Redesigning a nanobody against a putative quinol monooxygenase

The target is a putative quinol monooxygenase from Acetobacter sicerae.

Target sequence: MSQIEVVAIVKVKPGKGDEAAAAMKACVVPSRAEATNHAYTPFRDLDAPETLVFIERWESRQALQDHLETSHFKNMAAILEPLLATPIEIHILQPV

Starting nanobody, numbered sequentially along the chain: EVQLVESGGGLVQAGGSLRLSCVASGITIGNLPLAWYRQPPGNERDWVATIFLSSTYYADSVKGRFTVSRDNAKNTLYLQMNSLEPEDTATYYCWDHLQDIWGQGTLVTVSS

This is the structural model for those sequences.
């Protein structure tokens, strides 16, 4: 099994949900343009507006690692980091 | 091939300091989530510290005494250990969370 599913959980400070969502949305098109990406979609928790989630699929752990070194990821991370209430959680998953 | 190599361990008196290094090859450590773990003799590996982006996180047992950092120019992760106690005696490992890759470890022995 070569592909991995990834869930990234982004919890932000009160009132920062819209700003975080905008930064995450701006990262979508360039991330999906990476040859190793198969899915990259931000979501917002309907019951917790300061909790945002990426649901992603990558060809490999290396692909995910390379993604974190891209300029579009680094630009998004620079905007998100001061908004965070807790550390970004990354879960690397396989089907059950 | 991704490799992590720890160094800087040794024998130190209680109250002393050591700096551990973890040199990465086959990757650029950049903003990656990297961690230090330790395994005391006869025990399981325990989380020590994590660095991700520009943020650092520590286990309660080491907070205020240990500092994790990285030098991207040298592609190296560091653990500065101050005010060492005999309970800090362990083999210390660095871990690349995304690749699930561990170094071979470096032994730290703190004598009383």
């Amino acid at each position: 099994m070569s592909q991995i599913e990834v869930v990234a959980i982004v919890k932000v400070k009160p009132g920062k949900g819209d700003e975080a969502a905008a930064a995450m949305k701006a990262c979508v098109v360039p991330s999906r343009a990476e040859a190793t990406n198969h899915a990259y979609t931000p979501f917002r928790d309907l019951d917790a507006p300061e909790t945002l989630v990426f649901i992603e699929r990558w060809e490999s752990r290396q692909a995910l690692q390379d993604h974190l070194e891209t300029s579009h990821f680094k630009n998004m991370a620079a905007i998100l980091e001061p908004l965070l209430a807790t550390p970004i959680e990354i879960h690397i998953l396989q089907p059950v | 091939e991704v490799q992590l190599v720890e160094s800087g361990g040794g024998l130190v008196q209680a109250g002393g300091s050591l700096r551990l290094s973890c040199v990465a090859s086959g990757i650029t450590i950049g903003n990656l989530p990297l961690a230090w773990y330790r395994q005391p003799p006869g025990n399981e590996r325990d989380w020590v510290a994590t660095i991700f982006l520009s943020s650092t996180y520590y286990a309660d047992s080491v907070k205020g005494r240990f500092t994790v950092s990285r030098d991207n120019a040298k592609n190296t992760l560091y653990l500065q250990m101050n005010s060492l106690e005999p309970e800090d005696t362990a083999t210390y490992y660095c871990w690349d969370h995304l690749q699930d890759i561990w170094g071979q470890g470096t032994l730290v022995t703190v004598s009383s």

Every structure and every effect on binding described here is a computer prediction, not a measurement.

Q: The starting nanobody is the template, meaning the best design so far. What happens when it receives L32F in CDR1 and S55T in CDR2?

A: Predicted binding is greatly reduced. Binder L32 rests against target Q65, and binder S55 hydrogen-bonds to target E81. The variant cannot be placed reliably, so the added bulk at either position could be responsible. The template stays.

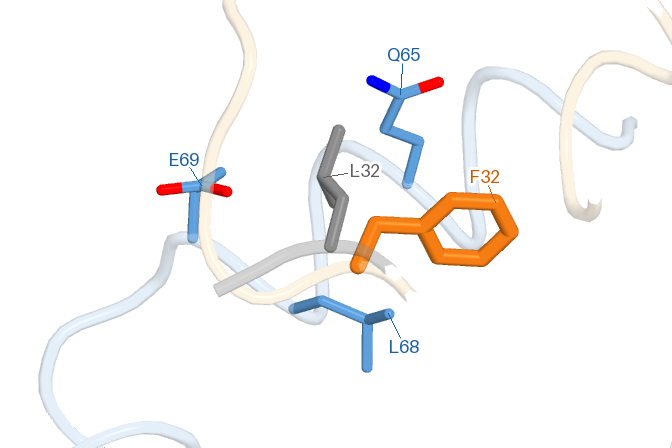
L32F near target Q65, L68 and E69, with the old side chain gray, the new one orange and target residues blue. Each close-up shows one of several predicted models, with close polar atoms joined by dashes; the description keeps to bonds found in a majority of the models.

Q: How do G30L in CDR1 and L53P in CDR2 fare?

A: They rank far lower and are dropped. In the template, G30 only grazes target E69, while L53 lies against target F73, A77 and E81. The variant has no dependable binding geometry. Both replacements restrict the backbone, and proline also shortens a hydrophobic side chain, so either could disturb the fit.

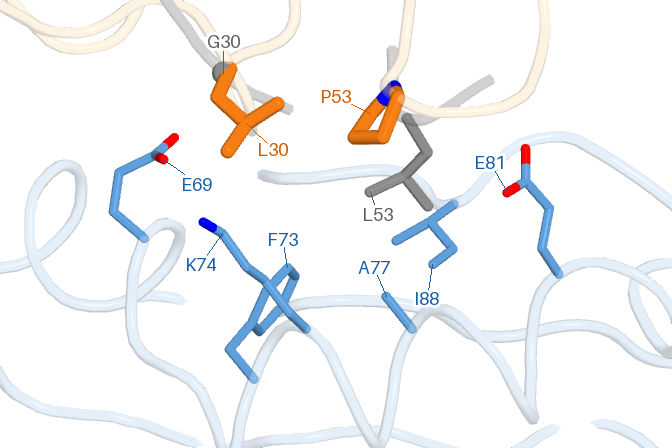
G30L and L53P overlaid on the earlier pose, near target E69, F73, A77 and E81.

Q: What about D96N and Q99K, both in CDR3?

A: The pair is expected to hurt badly and is discarded. Binder D96 brushes target Q65, and Q99 lies against it while hydrogen-bonding to target Q62. No clear pose emerges afterwards. Both replacements make the loop more positive near target R61, which may be unfavorable.

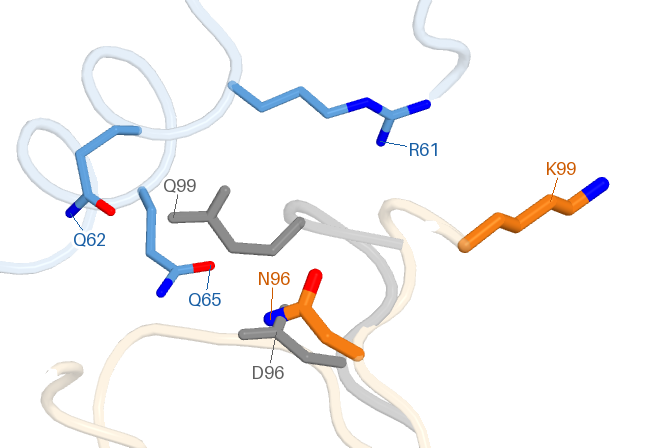
D96N and Q99K overlaid on the earlier pose, near target R61, Q62 and Q65.

Q: What does T28K in CDR1 do?

A: Predicted binding is essentially unchanged, so the template stays. Threonine and lysine both make only glancing contact with target E69. An opposite charge nearby apparently offers little unless the side chains actually engage.

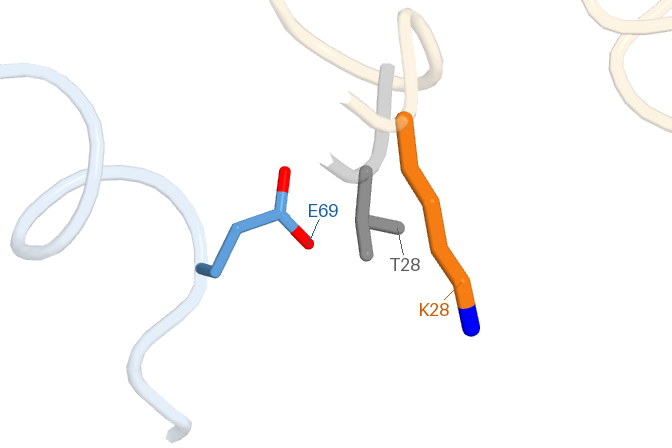
T28K beside target E69.

Q: How does the design respond to S54G in CDR2 with L98I in CDR3?

A: It outperforms the template in silico and takes its place. Glycine gives up the serine's hydrogen bonds to target E81. Like leucine, I98 bonds through its backbone to target R61 and contacts L64, Q65 and I90, but it trades I92 for L68.

Binder I27 also gains target Q65, while binder F52 loses L68, L53 loses E81, and S55 loses its backbone bond to E81. The nanobody may settle better against the helix carrying Q65, though neither replacement can be credited alone.

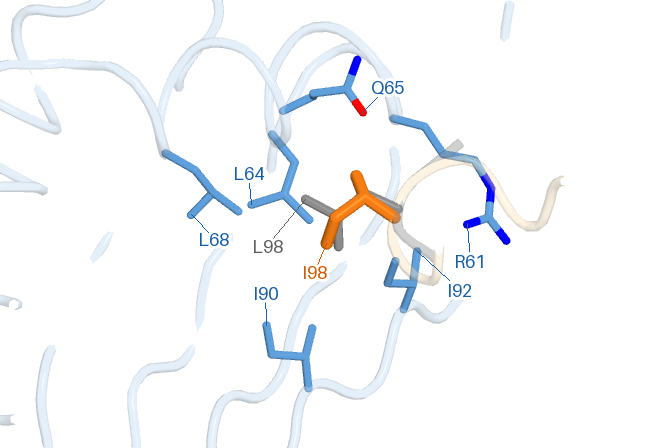
L98I among target R61, L64, Q65, L68, I90 and I92.

Q: What follows from Y57D in CDR2 and D100A in CDR3?

A: Predicted binding is improved, and both join the template. Aspartate keeps the tyrosine's contact with target loop residue P87, which binder S55 now reaches too. Position 100 stays at the fringe of target R61. A smaller residue at 57 may let CDR2 approach the loop, but the contacts explain little.

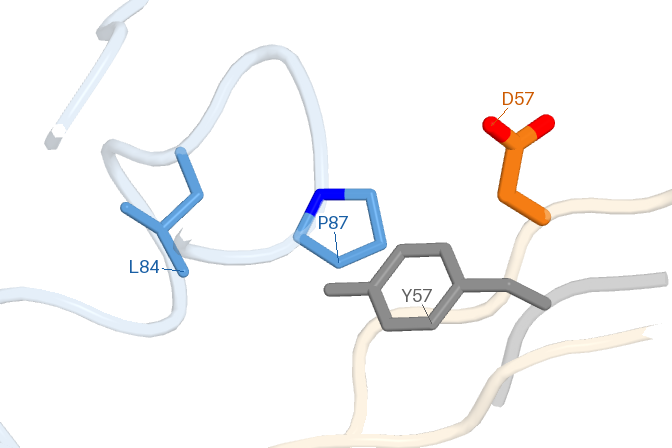
Y57D near target L84 and P87.

Q: What is the effect of Q99S in CDR3?

A: It is predicted to be tolerated, with no gain, and is not adopted. Binder Q99 now hydrogen-bonds to target Q62 and Q65, whereas the shorter serine only skims R61 and Q65. Those bonds seem dispensable, perhaps because water can satisfy the same groups.

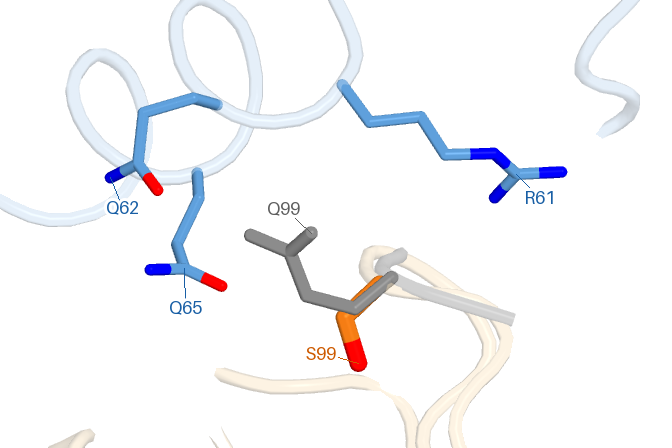
Q99S near target R61, Q62 and Q65.

Q: And T28K in CDR1 together with Q99E in CDR3?

A: This variant ranks lower and is set aside. K28 again hardly reaches target E69. E99 still rests on target Q65 but loses both hydrogen bonds. Since T28K was neutral on an earlier template and serine manages without those bonds, the negative charge at 99 is the likelier cause.

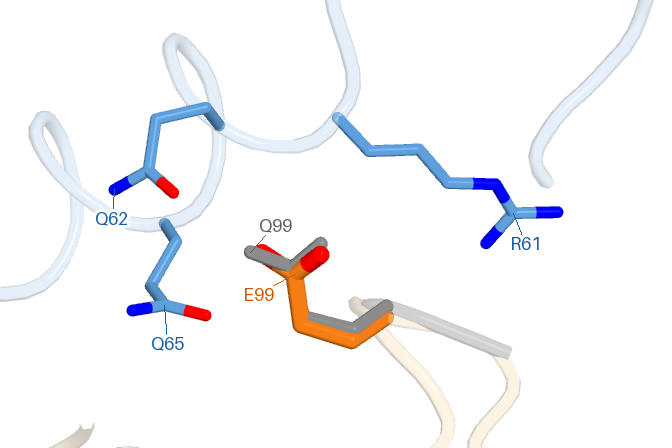
Q99E near target R61, Q62 and Q65.

Q: How do I98L and Q99W in CDR3 compare with the template?

A: They rank about level, and the template remains. L98 keeps the backbone bond to target R61 and the contacts with L64 and Q65, but exchanges L68 for R61. W99 lies against target R61 and Q62 and hydrogen-bonds to Q65, while binder H97 loses its backbone bond to R61. Gains and losses may cancel, but a large neutral residue evidently fits at 99.

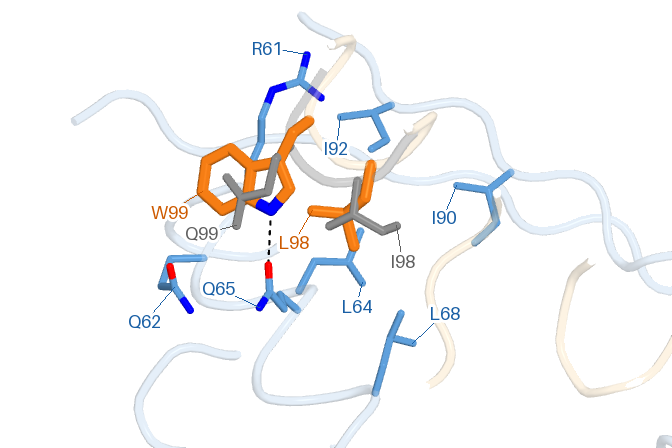
I98L and Q99W near target R61, Q62, L64, Q65 and L68.

Q: What comes of I27Q in CDR1 and I98Q in CDR3?

A: The pair is predicted to be severely damaging and is not kept. Both isoleucines contact target Q65, and I98 also covers L64 and L68. No trustworthy pose is found with the glutamines. A polar amide against those leucines is a plausible cause, although I27Q may contribute.

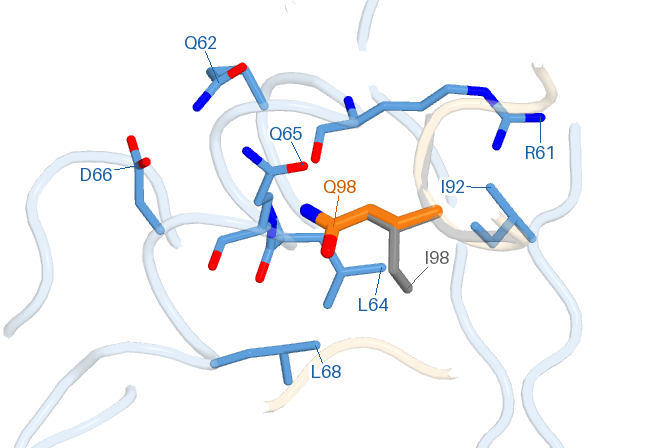
I98Q overlaid on the earlier pose, near target R61, L64, Q65 and L68.

Q: What if I98L is paired with Q99R in CDR3?

A: The design strongly underperforms in silico and is dropped. L98 retains the isoleucine's contacts, and R99 still hydrogen-bonds to target Q62 and Q65, though it no longer packs against Q65. Only position 99 differs from the tolerated I98L and Q99W variant, which implicates arginine. Repulsion from target R61 is a reasonable inference.

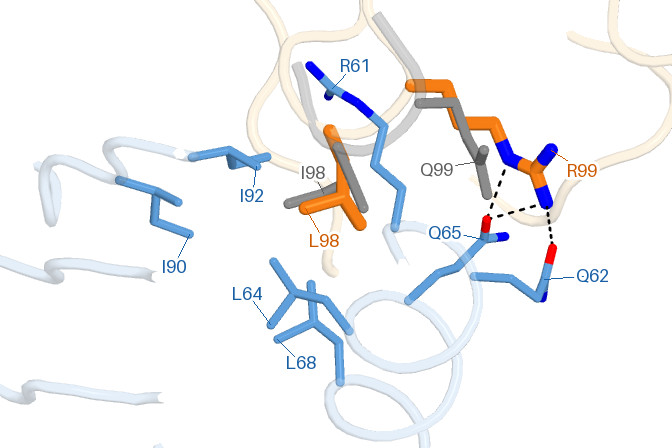
I98L and Q99R near target R61, Q62, L64, Q65 and L68.

Q: What does L53I in CDR2 change?

A: It is expected to help and enters the template. Binder L53 contacts target F73 and A77, and isoleucine holds both while adding E81. With size and hydrophobicity the same, branching closer to the backbone probably fits this helical surface better.

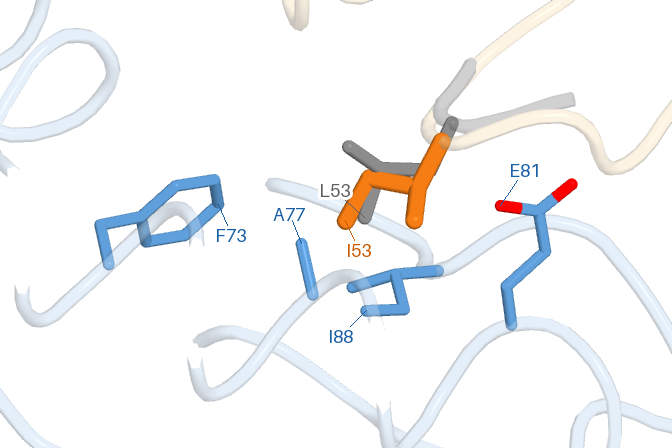
L53I near target F73, A77, E81 and I88.

Q: How do G30A and N31M in CDR1 fare?

A: Together they are predicted to be advantageous, giving a new template. Position 30 has no stable contact with the target before or after. N31 merely brushes target F73 and K74, whereas methionine settles against both and L68. Its flexible nonpolar chain suits that patch, though alanine could also contribute by steadying the loop.

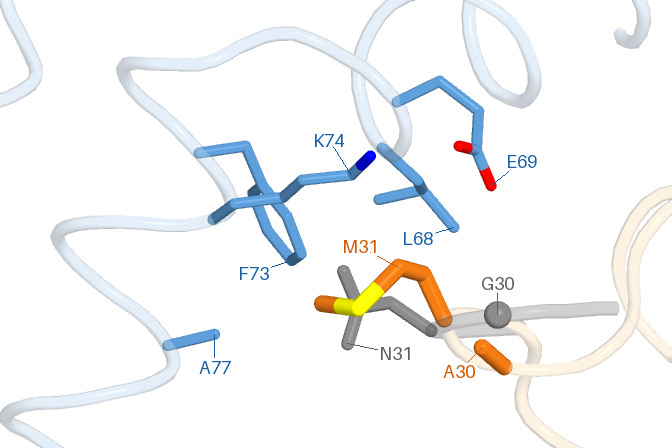
G30A and N31M near target L68, E69, F73, K74 and A77.

Q: What about T56W in CDR2 with A100L in CDR3?

A: Predicted binding is sharply reduced, and the template stays. Tryptophan, like threonine, scarcely meets target P87. L100 presses against target R61, which alanine only grazed, and binder H97 loses its backbone bond to R61. That bond was lost harmlessly before, so crowding from either large residue may matter more.

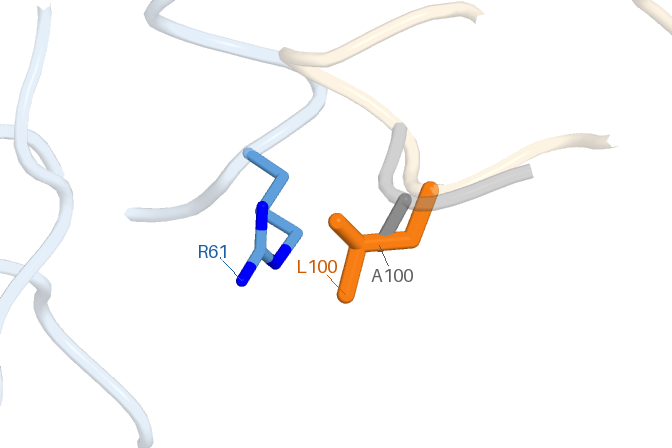
A100L beside target R61.

Q: What is the result of M31D in CDR1?

A: It ranks far lower and is rejected. Aspartate loses all of the methionine's contacts with target L68, F73 and K74. Elsewhere, binder T50 loses target P87, I53 loses F73, and H97 loses its backbone bond to R61. A short, charged side chain seems unable to cover this largely nonpolar patch, even with a lysine there.

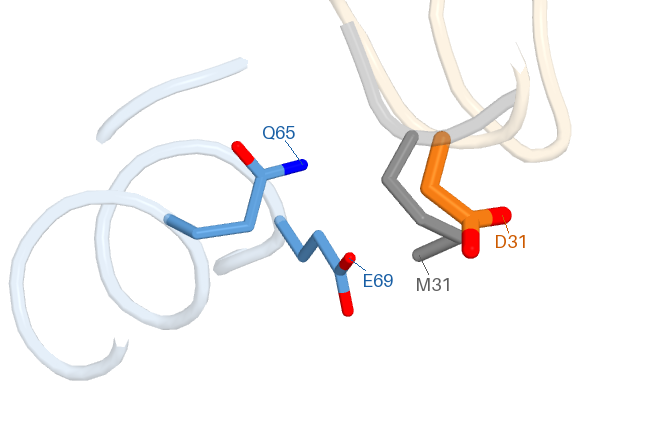
M31D near target Q65 and E69, with the old binder overlaid on the new pose.

Q: How does the template take I27L in CDR1 and S55F in CDR2?

A: They are expected to hurt greatly, and neither is retained. Position 27 only skims target Q65 either way. F55 adds target A85 and T86 to the serine's L84 and P87, and binder T28 gains target E69. However, binder T50 and D57 lose P87, and I53 loses F73. The ring may wedge CDR2 away from the target, though it is not tested alone.

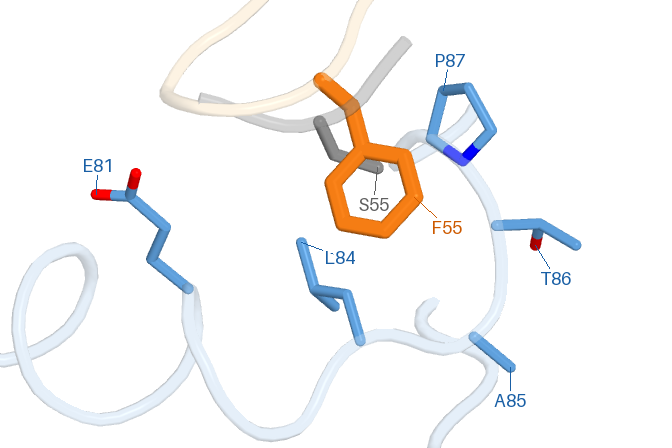
S55F near target E81, L84, A85, T86 and P87.

Q: What happens with G54S and T56L in CDR2?

A: The variant underperforms in silico, leaving the template in place. Serine restores a hydrogen bond and close contact with target E81, which glycine only grazes. L56 is as marginal to target P87 as threonine. Binder T50 loses P87 and I53 loses F73, suggesting that the new bond does not make up for poorer packing.

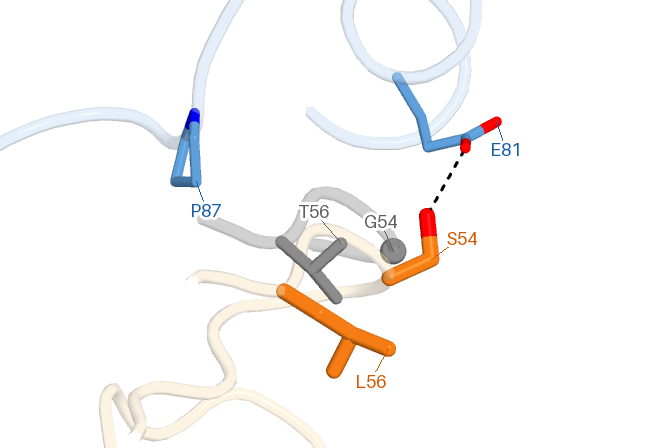
G54S and T56L near target E81 and P87.

Q: What does H97W in CDR3 do?

A: Predicted binding is reduced, so histidine stays. Binder H97 rests on target strand residue I90, hydrogen-bonds to its backbone, and bonds through its own backbone to target R61. Tryptophan loses both bonds and only brushes R61, I90 and I92. The larger ring probably cannot adopt the same geometry.

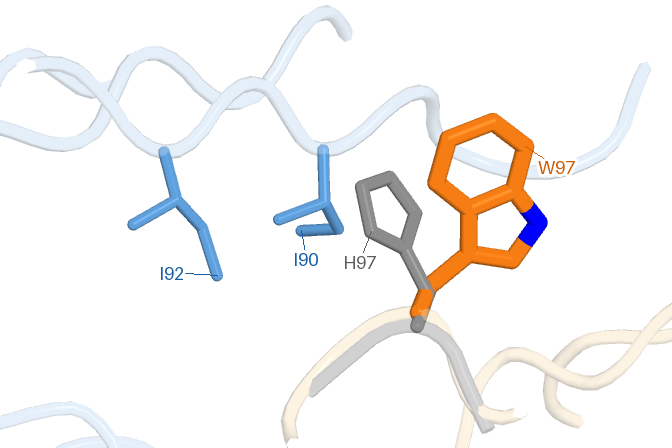
H97W near target I90 and I92.

The best design overall is the last template, which carries G30A, N31M, L53I, S54G, Y57D, L98I and D100A. It ranks far higher than the starting nanobody, and its interface is predicted with confidence.

Final sequence: EVQLVESGGGLVQAGGSLRLSCVASGITIAMLPLAWYRQPPGNERDWVATIFIGSTDYADSVKGRFTVSRDNAKNTLYLQMNSLEPEDTATYYCWDHIQAIWGQGTLVTVSS

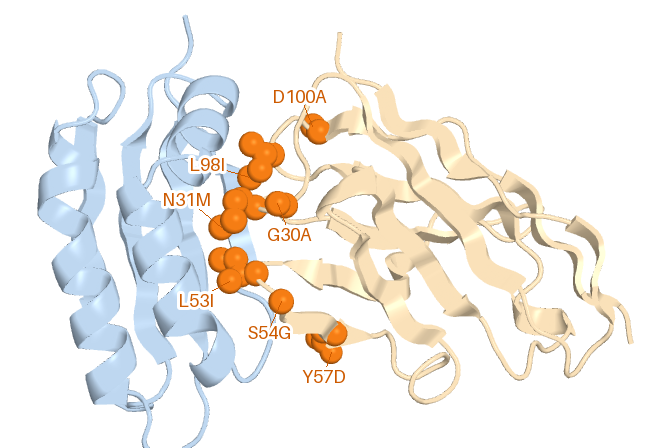
The final complex, with the target pale blue, the binder pale orange and side chains that differ from the start as orange spheres.

For this target, the predictions favor nonpolar side chains along the helices: binder M31 against target L68, F73 and K74, I53 against F73, A77 and E81, I98 against L64, Q65 and L68, and L32 against Q65. Binder F52 covers target I88 and I90, and the compact T50, S55 and D57 gather around target P87. Histidine at binder 97 supplies a hydrogen bond to the backbone of target I90, while the backbones of 97 and 98 engage target R61. Position 99 accepts neutral residues of very different sizes.

The predictions disfavor charge at binder 99, aspartate at 31 and tryptophan at 97. Less certainly, because these changes come in pairs, they argue against proline at 53, a polar residue at 98, and added bulk at 32, 55, 56 or 100. Throughout, they reward preserving the hydrophobic fit more than adding a hydrogen bond or an extra contact at its edge.